User: The target is a hotdog fold thioesterase from Flavobacteriia.

Target sequence: METLEITYTDVGDNFMTASMPVTSKVHQPDGVLNGGATVALAESLGGAASHVFVDTSKYLVRGVEIAANHLKSVRSGHVHAKAVLLHKGRTLQLWDIKVTDDEGNLISVVKLTNILLPKS

Starting nanobody, numbered sequentially along the chain: QVQLVESGGGLVQAGGSLRLSCAASGRTDSIKAMGWFRQAPGKERESVAAIILIIDLTHYADSVKGRFTISRDNSKNTVYLQMNSLKPEDTAVYYCAAFAGFPYWYAGSANYWGQGTQVTVSS

A model of the two together, with the target as the first chain:
């Protein structure tokens, strides 16, 4: 995560945000942001949110699925991710993660599903 | 079993700065967040700032954003509140709080409290 320079930026009652600079470190050969780096941003945000919104003394949190749709190219600046908790049941969490550019344009949408496993 | 000790309060002129410190001792391994609240005379205690210790993520009340900064010393169980551009309305007793669970900016969720330190901002 430090290689990508991901910074967690805000947290609220049901959401968390992060940002990541778009530099040559995350470009694909044609000079636009690699979709894999965007997924890494979303995974990092979901992991951090687990420390905030789950009692990790009682539950293990495991990723079950991450699905991403990449909608727009970005060459520079930053991308901003906002994770909103859509569902928290006894055993499942569903996160909606929207990634935007510096102008607020939607770059990617990501759904992250976690399972909550009780610790013995 | 956690003790919180605040320091750094005092009298300052409007526009000035103060830095508050809160040292935590005891069984601190269960503490996930620490924060600052304040209570002015005749008002309820309100959240000022909080920091989630594992990820260094900060949360601020709207009234202090851009002026106050919460931080911590990773080698010590100590959090700081740097208060810049102080206004008379910032006058209050400032309390350190520690949290074992979410949420971290509601007084009713705090597990431990310090005794408070007075901040007075004169015009």
């Amino acid at each position: 995560m430090e290689t990508l320079e991901i910074t967690y930026t805000d947290v609220g009652d049901n959401f968390m945000t992060a940002s990541m600079p778009v530099t040559s470190k995350v470009h694909q050969p044609d000079g636009v942001l690699n979709g894999g780096a965007t997924v890494a941003l979303a995974e990092s945000l979901g992991g951090a949110a687990s420390h905030v919104f789950v009692d990790t003394s009682k539950y293990l949190v495991r990723g079950v699925e991450i699905a991403a749709n990449h909608l727009k190219s970005v060459r520079s600046g930053h991308v901003h991710a906002k994770a909103v908790l859509l569902h928290k049941g006894r055993t499942l969490q569903l996160w909606d993660i929207k990634v935007t550019d510096d102008e607020g344009n939607l770059i990617s949408v990501v759904k992250l599903t976690n399972i909550l496993l009780p610790k013995s | 079993q956690v003790q919180l000790v605040e320091s750094g309060g005092g009298l300052v002129q409007a526009g000035g700065s103060l830095r508050l410190s809160c040292a935590a001792s005891g069984r601190t391994d269960s503490i996930k967040a620490m924060g600052w609240f304040r209570q002015a005379p005749g008002k309820e205690r309100e959240s000022v700032a909080a920091i989630i210790l594992i990820i260094d993520l900060t949360h601020y009340a709207d009234s202090v954003k851009g002026r106050f900064t919460i931080s911590r010393d990773n080698s010590k169980n100590t959090v700081y509140l740097q208060m810049n551009s102080l206004k008379p309305e910032d006058t209050a007793v400032y309390y350190c709080a520690a949290f074992a669970g979410f949420p971290y900016w509601y007084a009713g969720s705090a597990n431990y409290w310090g005794q408070g330190t007075q901040v007075t901002v004169s015009s």

Advisor: All structures and binding outcomes here come from computational prediction, and none has been measured experimentally.

User: What does I55V/A100N do in the first round?

Advisor: It ranks better and becomes the reference. The starting nanobody has no reliable pose, but now Val55 in CDR2 rests against the target's Tyr8, Met16 and Val52, a hydrophobic patch suited to a small nonpolar side chain. Asn100 in CDR3 makes no consistent contact. Either change could be responsible.

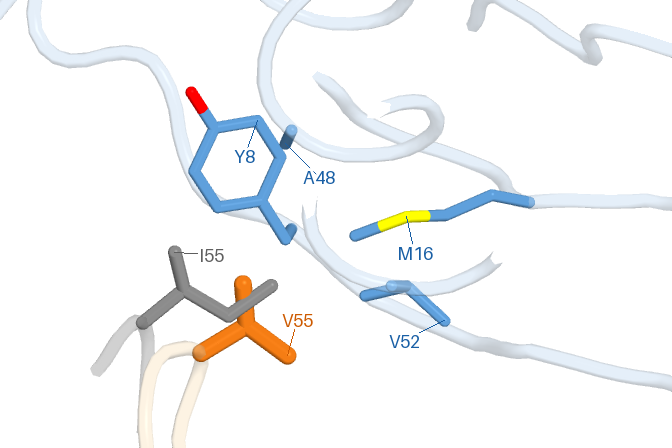
I55V beside target Tyr8, Met16, Ala48 and Val52, with the old side chain gray, the new one orange and target residues blue. The close-ups each come from a single predicted structure, whose polar contacts are dashed; the description keeps to bonds found in a majority of the models.

User: What about F102L in CDR3?

Advisor: Predicted affinity is far lower. Phe102 lies against the target's Asp13 and Phe53, and with leucine the model cannot place the binder confidently. A branched side chain may fit poorly where the flat ring sat.

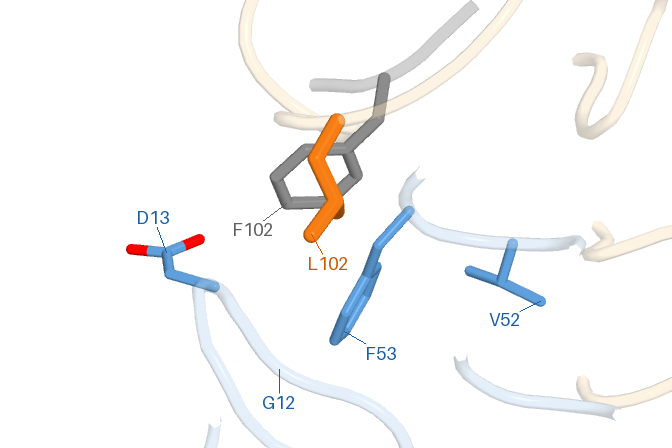
F102L near target Asp13, Val52 and Phe53.

User: And H59E/F102S?

Advisor: This is a large predicted loss, again without a dependable pose. Serine gives up the ring's packing. His59 in CDR2 only grazes target Val11, but glutamate there could be repelled by the neighbouring target Asp10.

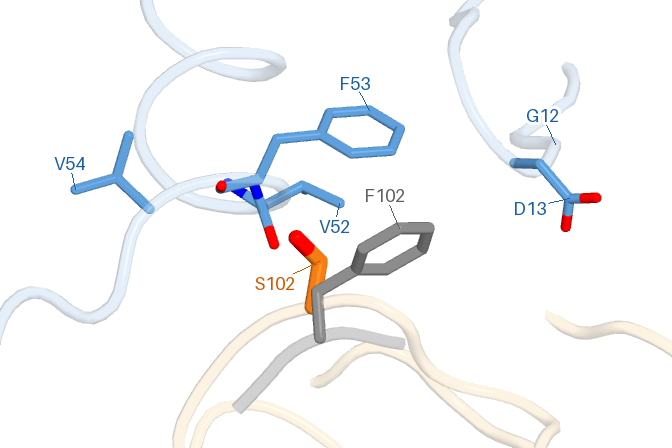
F102S near target Asp13, Val52 and Phe53.

User: How does H59F/Y106K fare?

Advisor: It ranks worse, and the pose becomes uncertain. Tyr106 in CDR3 packs against target Asp13 and hydrogen-bonds to it. Lysine offers a complementary charge but may not match that geometry, or the fault may lie with losing the polar His59.

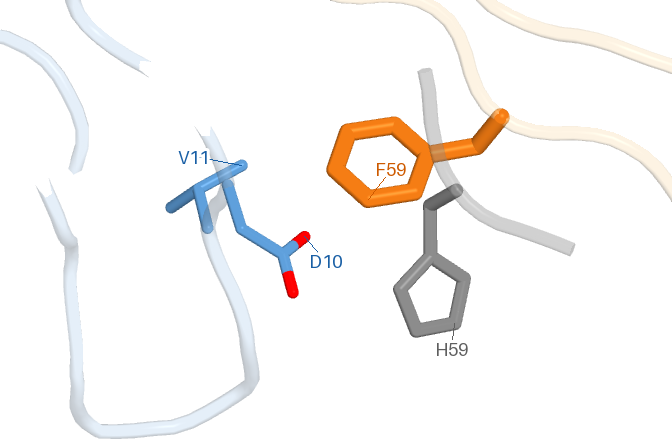
H59F beside target Asp10 and Val11.

User: What happens with G101A?

Advisor: It is predicted to boost binding and joins the reference. Gly101 has no steady contact, whereas alanine packs against Asp55 in a target loop. The added methyl probably supplies a little contact surface and may also stiffen CDR3.

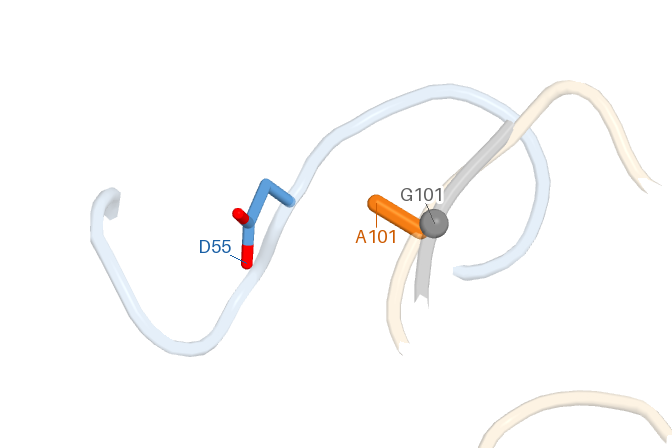
G101A beside target Asp55.

User: And F99K/N111D?

Advisor: The pair is predicted to be damaging. Neither CDR3 position touches the target consistently, so contacts do not explain why the pose turns unreliable. The new charges might disturb the loop's own shape.

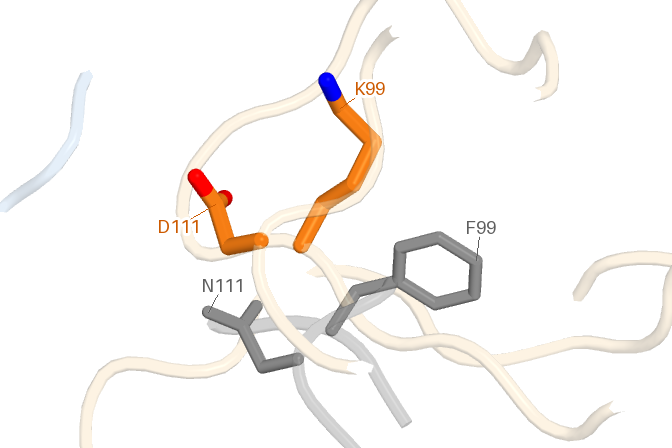
F99K/N111D, with no target residue close enough to be drawn.

User: What does L57F do?

Advisor: It ranks far worse, leaving no trustworthy pose. Leu57 in CDR2 nestles against the target's strand residues Tyr8, Thr9, Asp10, Val11 and Met16. Phenylalanine is also hydrophobic, so its larger, rigid ring is the likely problem.

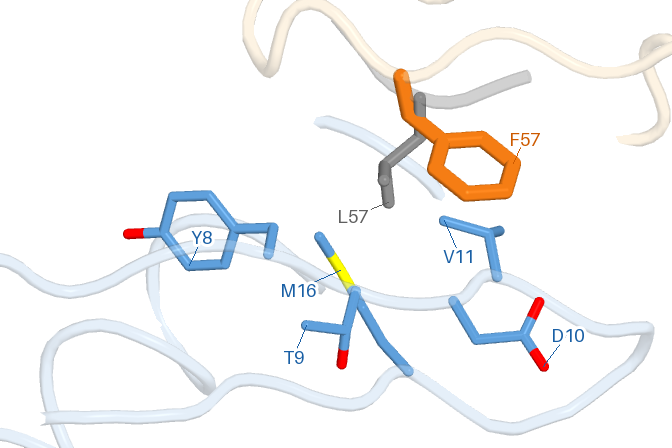
L57F among target Tyr8, Thr9, Asp10, Val11 and Met16.

User: How about I54L?

Advisor: It is predicted to be tolerated, ranking about the same, and the reference stays. Both isomers pack against His51 on the target's helix, so this CDR2 position seems to accept either branching pattern.

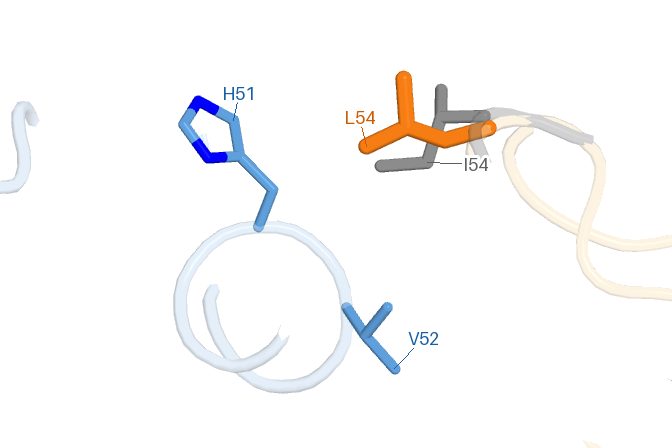
I54L beside target His51 and Val52.

User: What comes of Y104N?

Advisor: Predicted affinity is lower. Tyr104 in CDR3 hydrogen-bonds to the backbone of target Val52, while the shorter asparagine lies against target Asp13 instead. The binder gains contacts with the target's Val54, Asp55 and Thr56, but its Val55 leaves target Val52, and its Phe102 leaves target Asp13 and Phe53. The large ring may help hold this arrangement together.

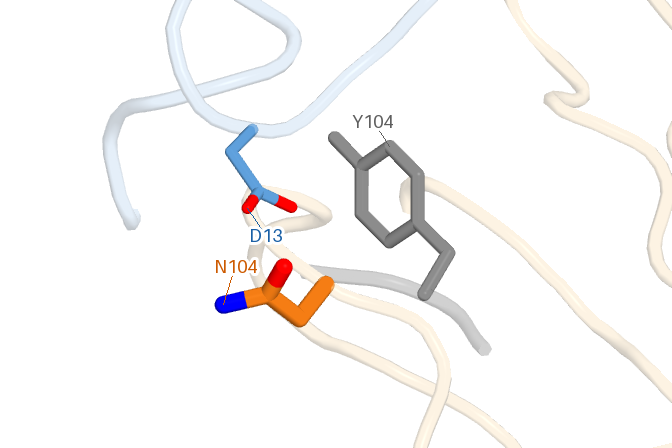
Y104N near target Asp13, with the old binder laid onto the new pose.

User: And V55I/A101V/F102G/S109D together?

Advisor: They rank about level with the reference and are not kept. Ile55 retains target Tyr8 but loses Met16 and Val52. Val101 reaches target Phe53 and Val54 as well as Asp55. Gly102 trades ring packing for a backbone-to-backbone hydrogen bond with target Val52, and position 109 still has no steady contact. Gains in CDR3 may offset weaker packing in CDR2.

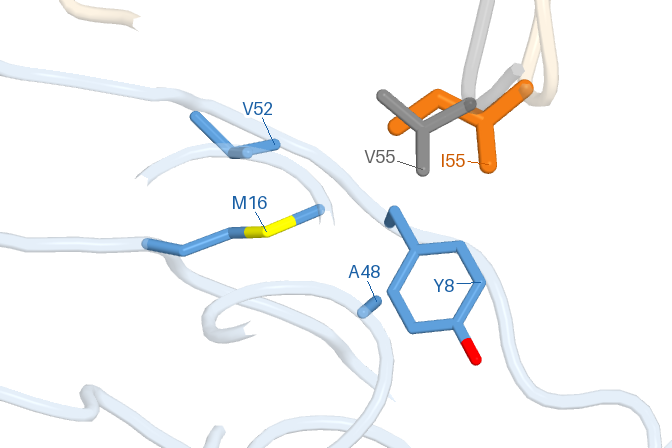
V55I beside target Tyr8, Met16, Ala48 and Val52.

User: What about V55N/N100Q?

Advisor: Binding is predicted to diminish sharply, and no clear pose emerges. Asparagine puts a polar amide where Val55 meets the target's hydrophobic Tyr8, Met16 and Val52. That is a plausible cause, since Asn100 has no steady contact to lose, but the changes are not separated.

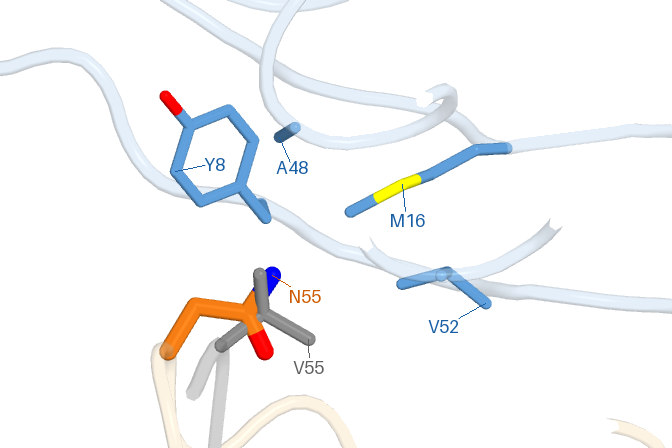
V55N beside target Tyr8, Met16, Ala48 and Val52.

User: How does I52F/Y106A rank?

Advisor: Worse, with the placement in doubt. Ile52 in CDR2 packs against the target's Val11 and Val52, where phenylalanine may be too bulky. Alanine also removes Tyr106's hydrogen bond to target Asp13, and either change could account for the result.

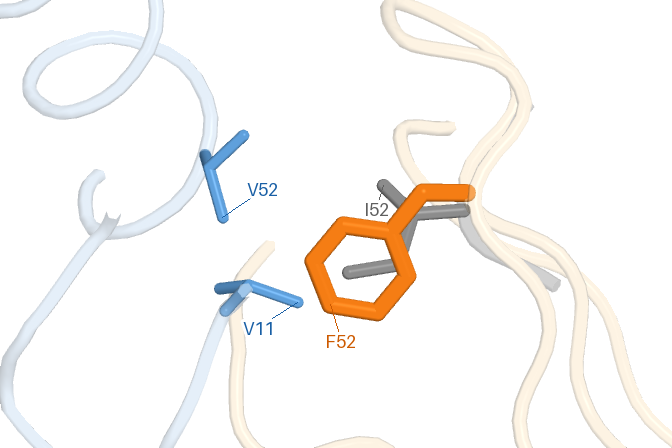
I52F beside target Val11 and Val52.

User: What does F102G/G108E do?

Advisor: It gives a predicted gain and becomes the reference. Gly102 again exchanges packing on target Asp13 and Phe53 for the backbone hydrogen bond to Val52. Position 108 makes no steady contact either way. The binder's Asn100, Ala101 and Tyr106 gain packing on target Asp55, Val54 and Asp13 respectively, while CDR2 loses some contact with target Val11 and Val52.

Having no side chain may let the CDR3 backbone approach the helix more closely than leucine or serine would allow, though a contribution from Glu108 cannot be excluded.

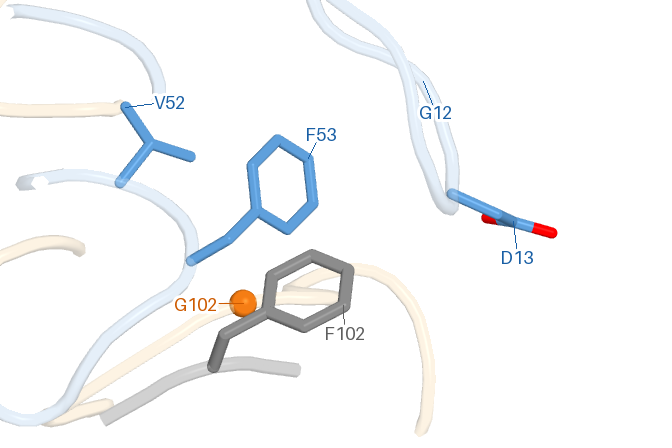
F102G near target Asp13, Val52 and Phe53.

User: And I31L/I54L/Y104F/A107E?

Advisor: This set is predicted to be advantageous and is carried forward. Leu54 packs on target Ala48 and His51, where isoleucine touched His51 and Val52. Phe104 loses tyrosine's hydrogen bond but keeps packing on target Val52 and adds Val11, suggesting that the ring matters more than the hydroxyl.

Lys32 in CDR1 gains contact with target His51, while positions 31 and 107 have no consistent contacts. No single change can be credited, and I54L alone was neutral in the earlier reference.

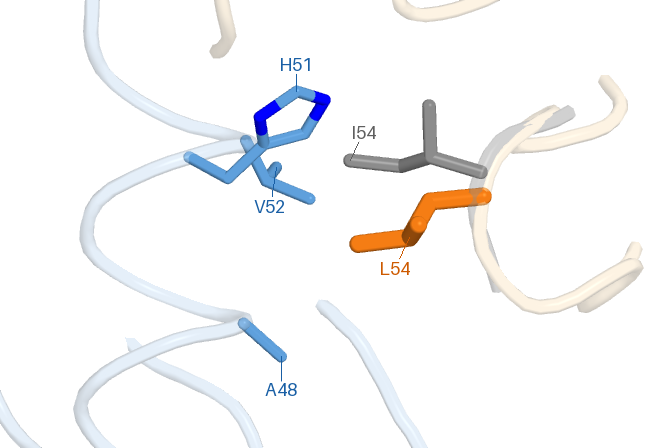
I54L beside target Ala48, His51 and Val52.

User: What happens with H59I/G102W?

Advisor: It ranks far worse. In this reference, His59 hydrogen-bonds to target Asp10 and the backbone of Val11, and isoleucine loses those bonds. Trp102 keeps the backbone bond to target Val52, packs on Val11, Gly12, Asp13 and Phe53, and hydrogen-bonds to Asp13.

However, the binder's Ala101, Pro103 and Phe104 lose packing on target Val54, Asp13 and Val11 respectively. Tryptophan's new contacts apparently fail to compensate for the lost histidine bonds and neighbouring packing.

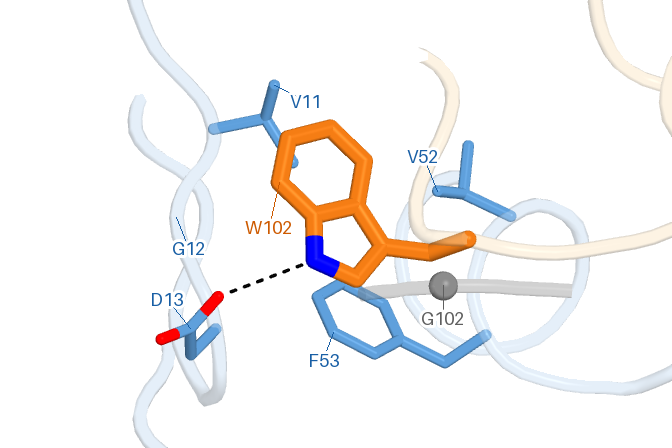
G102W among target Val11, Gly12, Asp13, Val52 and Phe53.

User: Which design is best overall?

Advisor: The reference from round 14, carrying I31L/I54L/I55V/A100N/G101A/F102G/Y104F/A107E/G108E. It ranks far better than the start, with moderate confidence in its predicted interface.

Final sequence: QVQLVESGGGLVQAGGSLRLSCAASGRTDSLKAMGWFRQAPGKERESVAAIILLVDLTHYADSVKGRFTISRDNSKNTVYLQMNSLKPEDTAVYYCAAFNAGPFWYEESANYWGQGTQVTVSS

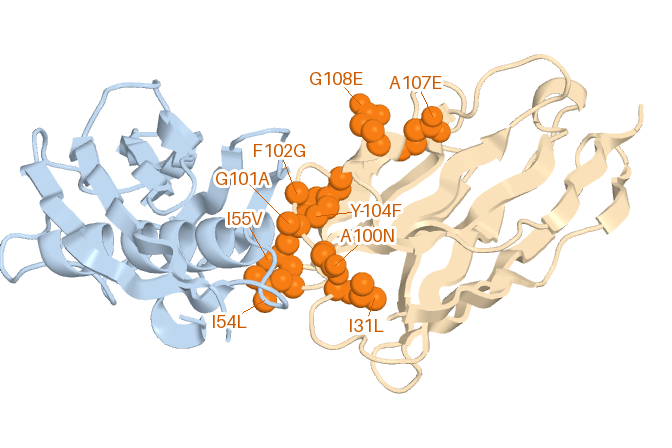
The final complex, with the target pale blue, the binder pale orange and side chains that differ from the start as orange spheres.

User: What does this target want from a binder?

Advisor: The predictions favor modestly sized aliphatic side chains in CDR2: Leu54 against target Ala48 and His51, Val55 against Tyr8 and Met16, and Leu57 along the strand from Tyr8 to Asp10. Beside them, the binder's polar His59 hydrogen-bonds to the same strand.

In CDR3, they favor small residues at 101 and 102, with alanine against target Val54 and Asp55 and glycine bonding to the backbone of Val52. An aromatic ring at 104 covers target Val11 and Val52, and Tyr106 hydrogen-bonds to Asp13. From CDR1, Lys32 bonds to target Thr56 and the backbones of His51 and Val54, although it is never varied.

The clearest changes to avoid are phenylalanine at binder position 57, leucine at 102 and asparagine at 104. Designs that replace His59 or Tyr106, make 55 polar, enlarge 52 or add charges at 99 and 111 also rank worse, but those changes appear only in combinations, so their individual costs remain uncertain.